# Minibinder edits against a ChrR-like cupin domain

The target was a ChrR-like cupin domain-containing protein from Bacteria candidate phyla, possibly a single domain of the full protein.

Target sequence: MTTPVSLYVDAAARPWQERRPGVHWKVLWEEGDFKAVLMRYAPGATIPRHRHLGDEQIFVLDGSVTDDTGTCTSGNYARRPPGCIHSVTSRDGALVLAIMSGRTEPC

The site combined strands, carrying Glu18, His24, Arg40 and Asp62, with loops that included Trp16, Pro21, Pro43 and Arg91 to Gly93. The binder was a 64-residue helical minibinder.

Starting design: GAEAFLAMYREKHGESEEEFEAVAALFRRYVARMKALEPGPDYSPPTYKLMYEFARRRYEAARR

Computed backbone of the complex, before any changes:
């Protein structure tokens, strides 16, 4: 048997991928249905209305993101439980760590 | 890049010089903000368009 060891990731070495206009992400770790990603929102960027099939937890590193029920600012945390439906925008841009499971679907 | 987008936009859309320059200044600040969040390759034309149109909306709101 091998003992599990820590995974260390050089985030600067990971490529940005454009998911949609103004929204980029960078995969830090992925295994099966689980992901940890860094998300970058341009000022004015929006992710259209969608349903989370799994759980998403976010921590805002810089800027803010806003959905139908509130705004998460730098240094703060938000959780999108399974079944959550929302659209997300960032007025002034944002850098966000997101840890999620499962897929999202348009609605 | 950003300056190529601005040049193309100005050529295709006949805005007044005064309005264009004011919106372009704000747009450049957004591009700089985006690059400061994380350096990376150039942005797609739709991303530049989104930032320019958002800058225009902010400029117009400030003048109401």
């Amino acid at each position: 048997m091998t003992t599990p060891v820590s995974l260390y990731v050089d985030a600067a070495a990971r490529p940005w991928q454009e998911r949609r206009p103004g929204v980029h992400w960078k995969v830090l770790w992925e295994e099966g249905d689980f992901k940890a990603v860094l998300m970058r929102y341009a000022p004015g960027a929006t992710i259209p209305r969608h349903r989370h099939l799994g759980d998403e937890q976010i921590f805002v590193l810089d800027g803010s993101v806003t959905d139908d029920t509130g705004t998460c600012t730098s240094g703060n945390y938000a959780r999108r439980p399974p079944g959550c439906i929302h659209s997300v925008t960032s007025r002034d841009g944002a850098l966000v760590l997101a840890i999620m499971s499962g897929r999202t679907e348009p609605c | 890049g950003a300056e190529a987008f601005l040049a193309m936009y100005r050529e295709k859309h006949g805005e007044s010089e005064e309005e264009f320059e004011a919106v372009a200044a704000l747009f450049r600040r957004y591009v700089a903000r985006m690059k400061a969040l994380e350096p990376g390759p150039d942005y797609s034309p739709p991303t530049y368009k989104l930032m320019y149109e958002f800058a225009r909306r902010r400029y117009e709101a400030a003048r109401r």

All structures and binding effects were predicted in silico, and none was measured. Each mutant was made from the best design so far, called the working design, and compared with it. At the outset this was the starting design, which could not be placed reliably on the target.

## The binder's second and third helices

The first mutant changed Arg33 to Lys in helix 2 and came out behind in the prediction. Lysine kept the positive charge but offered fewer hydrogen-bond donors. Neither version had a dependable pose, so no contact could explain the difference.

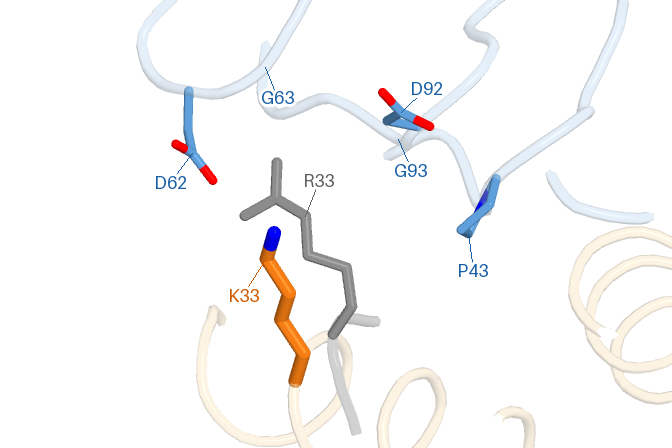
Arg33 to Lys near target Pro43, Asp62 and Asp92, with the old side chain in gray, the new one in orange and target residues in blue. The close-ups each come from a single predicted structure, whose polar contacts are dashed; the text follows the consensus of the predictions, so the two can differ.

Glu38 to Val, in the loop after helix 2, was combined with Leu50 to Tyr and Met51 to Phe in helix 3. Computed binding went down. The edits removed a charge and added aromatic bulk, but the pose stayed uncertain and none could be blamed individually.

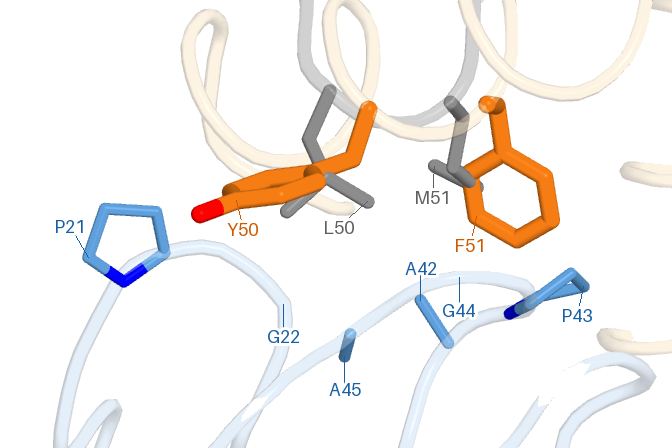
Leu50 to Tyr and Met51 to Phe, with target Pro21, Gly22 and Ala42 to Ala45.

Tyr30 to Phe, in helix 2, was expected to hurt. Only the hydroxyl was removed, and without a settled pose its role could not be identified.

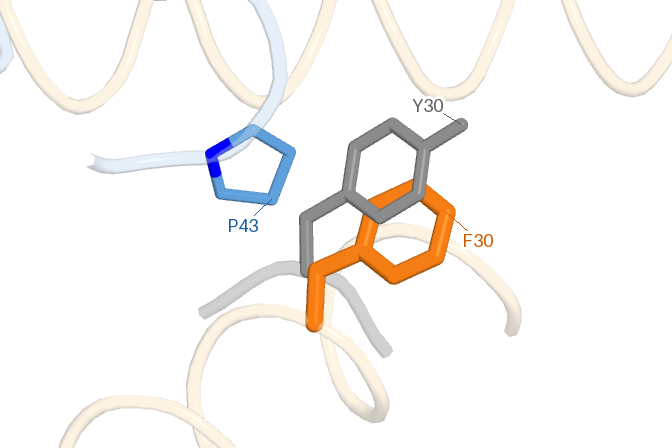
Tyr30 to Phe beside target Pro43.

With Arg33 to Ser, the modelled interaction got weaker. Serine gave up both reach and charge, and the binder again found no clear position on the target.

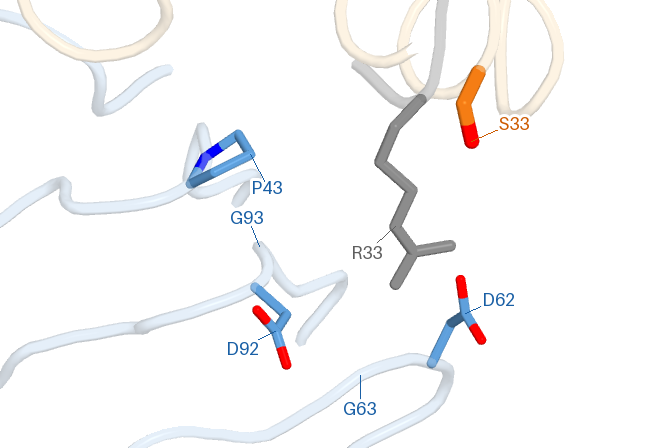
Arg33 to Ser, with target Pro43, Asp62 and Asp92.

Tyr30 to Lys was predicted to destabilize the complex. A flexible, charged chain replaced the aromatic ring, though the placement was still too uncertain to show why that mattered. The starting design remained the working design.

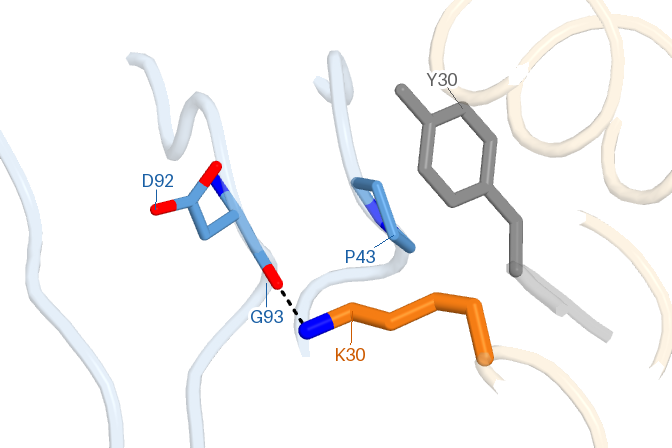
Tyr30 to Lys, with target Pro43, Asp92 and Gly93.

Leu50 to Val came out ahead in the prediction and was carried forward. The binder now had a well-defined pose, with Val50 resting against target Pro21, Gly44 and Ala45. These residues offered a compact, largely nonpolar surface, and the shorter valine probably let helix 3 sit closer to it than leucine had.

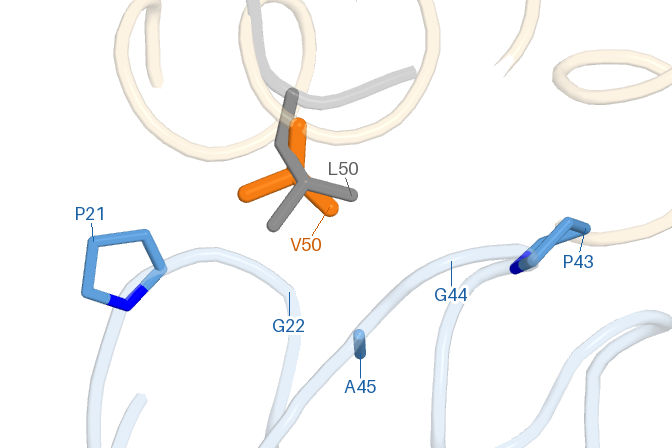
Leu50 to Val, with target Pro21, Gly44 and Ala45.

After Val50 to Thr, computed binding went down sharply. The packing against target Pro21, Gly44 and Ala45 gave way to an uncertain pose. Threonine had nearly the shape of valine, with a hydroxyl in place of a methyl, which suggested that this spot needed a nonpolar side chain as well as a small one. Valine stayed.

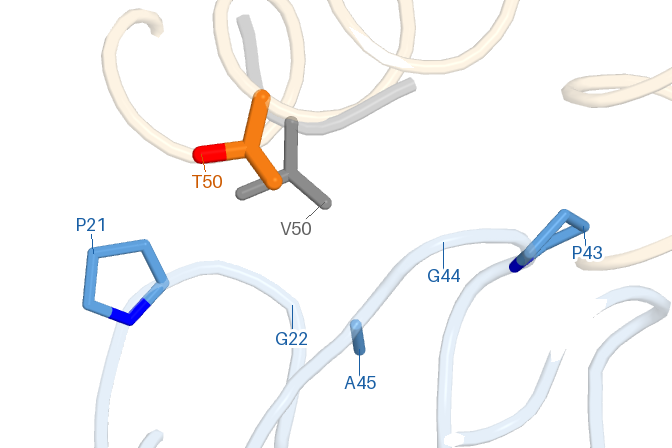
Val50 to Thr, with target Pro21, Gly44 and Ala45.

## The connecting loop and the helices around it

The next mutant combined Leu37 to Gln at the end of helix 2, Glu38 to Ile in the loop and Arg58 to Met in helix 3. The modelled interaction was essentially unchanged, and the edits were not kept. Leu37 had lain against target Arg40, Asp62, Gly93 and Ala94, whereas glutamine touched only Arg40 and hydrogen-bonded to it. Glu38 had made a salt bridge with target Lys26, a hydrogen bond to Trp16 and a backbone hydrogen bond to Arg40. Isoleucine traded these for packing on Trp16, His24 and Arg40.

Met58 removed a positive charge from beside target Arg91, which it only grazed. Elsewhere, binder Tyr30 and Arg33 left target Pro43, and Arg33 lost its salt bridge with Asp62. The gains and losses may have cancelled.

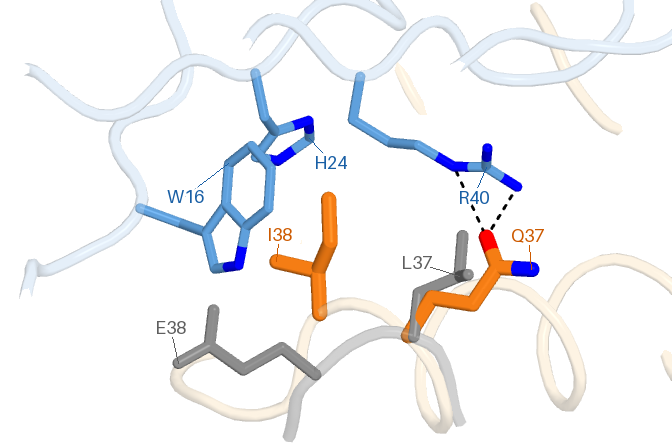
Leu37 to Gln and Glu38 to Ile, with target Trp16, His24 and Arg40.

Arg33 to His was predicted to destabilize the complex severely. In the working design, the arginine lay against target Pro43, formed a salt bridge with Asp62 and hydrogen-bonded to the backbone of Asp92. With histidine, no reliable pose remained. Together with the earlier lysine and serine mutants, this suggested that the position relied on arginine's reach and its charged, hydrogen-bonding guanidinium group.

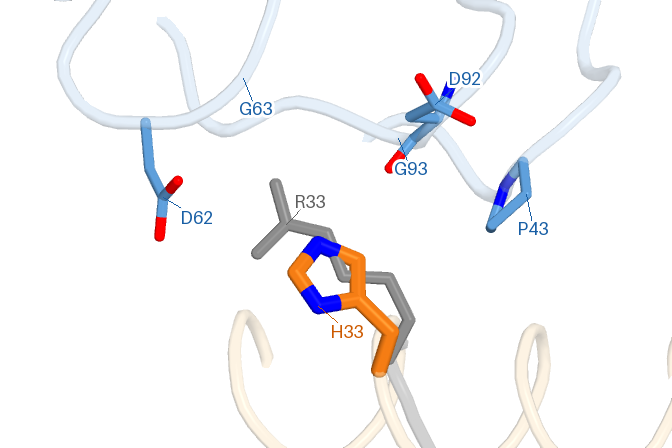
Arg33 to His, with target Pro43, Asp62 and Asp92.

Glu38 to Gly made the modelled interaction much stronger, and this mutant became the working design. Glycine gave up the glutamate's contacts with target Trp16 and Lys26 but kept the backbone hydrogen bond to Arg40. Binder Met34 gained its own backbone hydrogen bond to Arg40 and settled against target Tyr41 and Pro43. Meanwhile, binder Arg33 came away from Pro43, and Leu37 from Arg40 and Gly93. Glycine's backbone freedom may have allowed the end of helix 2 to seat better, outweighing the lost salt bridge.

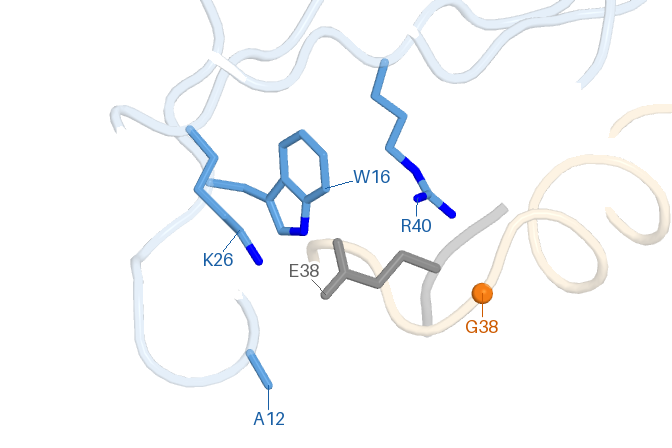
Glu38 to Gly, with target Trp16, Lys26 and Arg40.

Pro46 to Ile, early in helix 3, was expected to hurt and was dropped. Both side chains touched target Pro21, so the differences lay further away. Binder Met34 lost its hydrogen bond to target Arg40 and its packing on Tyr41 and Pro43, moving to His24, while binder Arg33 and Leu37 returned to Pro43 and Arg40, respectively. Proline's rigidity may have helped hold the two helices in position.

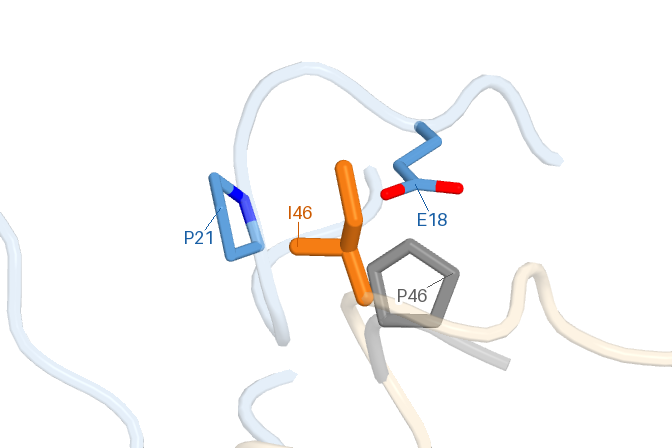
Pro46 to Ile, with target Glu18 and Pro21.

Computed binding went up with Phe54 to His in helix 3, and the edit was kept. Like phenylalanine, histidine lay against target Pro43, Gly44 and Arg91, but it also hydrogen-bonded to the backbone of Arg91. Binder Arg58 gained a salt bridge with target Asp92, and binder Leu37 regained contact with Arg40. A polar ring appeared to suit this spot because it preserved the packing while pairing with the target's backbone.

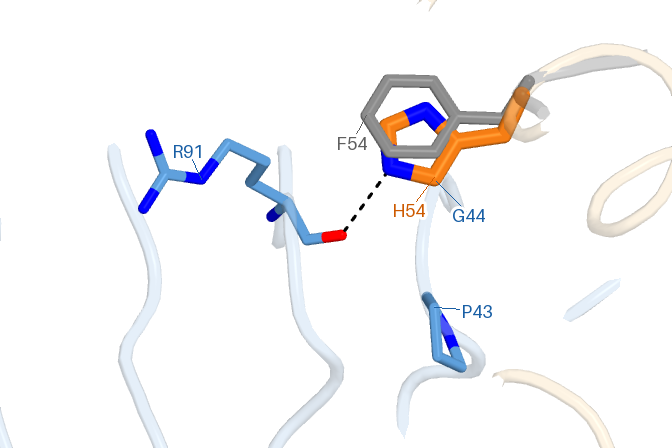
Phe54 to His, with target Pro43, Gly44 and Arg91.

A mutant carrying Leu37 to Val, Gly38 to Pro and Thr47 to Val came out far behind in the prediction and was discarded. It could no longer be placed with confidence. Before the edits, Leu37 had reached target Arg40, Asp62, Gly93 and Ala94, Gly38 had bonded to Arg40, and Thr47 in helix 3 had hydrogen-bonded to the backbone of Gly22. The shorter side chain at 37, the stiffer backbone at 38 or the missing hydroxyl at 47 could each have contributed.

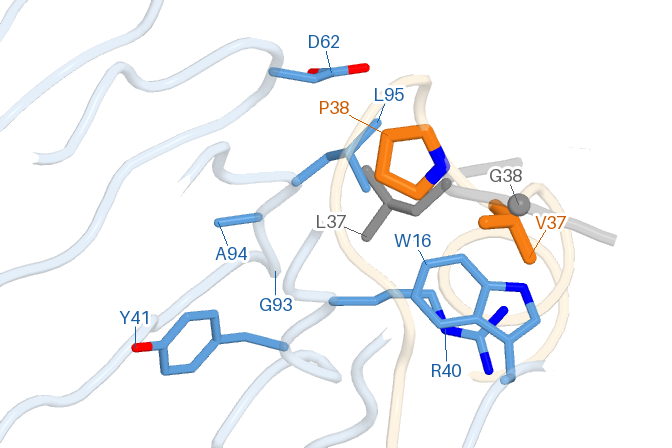
Leu37 to Val and Gly38 to Pro, with target Trp16, Arg40, Asp62 and Ala94.

## Outer positions and the rim of the interface

Ala7 to Arg, Glu21 to Arg and Glu60 to Leu, in helices 1, 2 and 3 respectively, were together predicted to stabilize the complex. All three entered the working design. None of these positions made lasting contact with the target before or after, so contacts did not explain the gain. A more positive overall charge or an effect on the binder's own fold was possible.

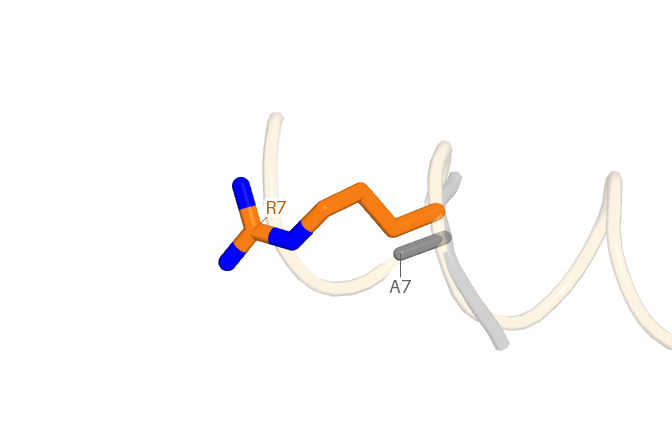
Ala7 to Arg, with no target residue near enough to be drawn.

Lys35 to His in helix 2, Pro41 to Gly in the loop and Lys49 to Arg in helix 3 left computed binding about level and were not adopted. The lysine's faint contact with target Arg40 disappeared, as did the proline's packing on Trp16, His24 and Arg40. Position 49 stayed clear of the target. A new backbone hydrogen bond from binder Gly38 to target Trp16 may have offset the losses.

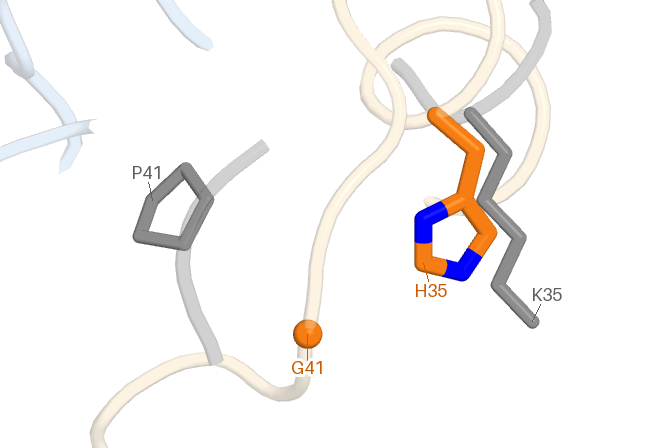
Pro41 to Gly and Lys35 to His, with no target residue near enough to be drawn.

Arg58 to Tyr weakened the modelled interaction, so arginine stayed. The arginine had sat near the like charge of target Arg91 but formed a salt bridge with Asp92, while tyrosine made no persistent contact. In this pose, the salt bridge seemed to be worth more than relief from the repulsion.

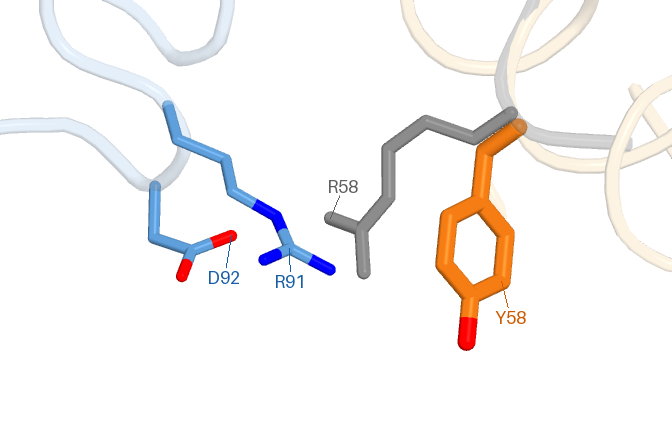
Arg58 to Tyr, with target Arg91 and Asp92.

## The final interface

The best design carried Ala7 to Arg, Glu21 to Arg, Glu38 to Gly, Leu50 to Val, Phe54 to His and Glu60 to Leu. It came out far ahead of the start in the prediction, with a confidently modelled interface.

Final design: GAEAFLRMYREKHGESEEEFRAVAALFRRYVARMKALGPGPDYSPPTYKVMYEHARRRYLAARR

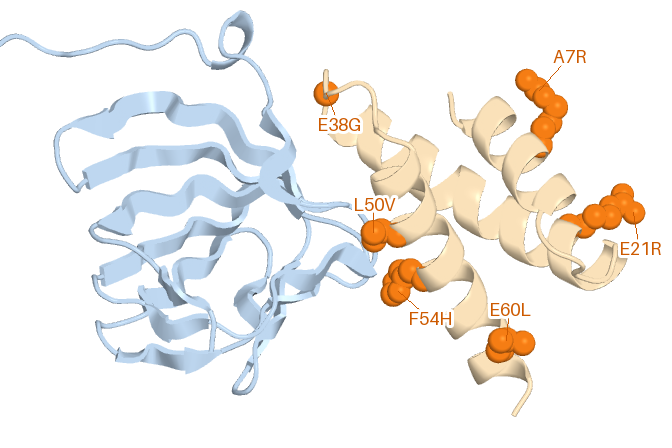
The final complex, with the target in pale blue, the binder in pale orange and side chains that differ from the start as orange spheres.

## What the target wanted from a binder

The predictions favored a small nonpolar side chain at binder position 50, against target Pro21, Gly44 and Ala45, and a hydrogen-bonding ring at 54, beside Arg91. They favored arginine at 33 and 58, paired with target Asp62 and Asp92 respectively. Glycine at 38 and proline at 46 were preferred, probably for their effects on the backbone.

Binder Tyr30, Met34 and Met51 covered target Pro43, and the backbones of Met34 and Gly38 bonded to Arg40. Binder Tyr43, Ser44 and Thr47 added hydrogen bonds to target Arg40, Glu18 and Gly22, although their individual value was not tested.

The predictions argued against threonine or leucine at 50, lysine, serine or histidine at 33, phenylalanine or lysine at 30, isoleucine at 46 and tyrosine at 58. They also disfavored combining a shorter side chain at 37, proline at 38 and loss of the hydroxyl at 47.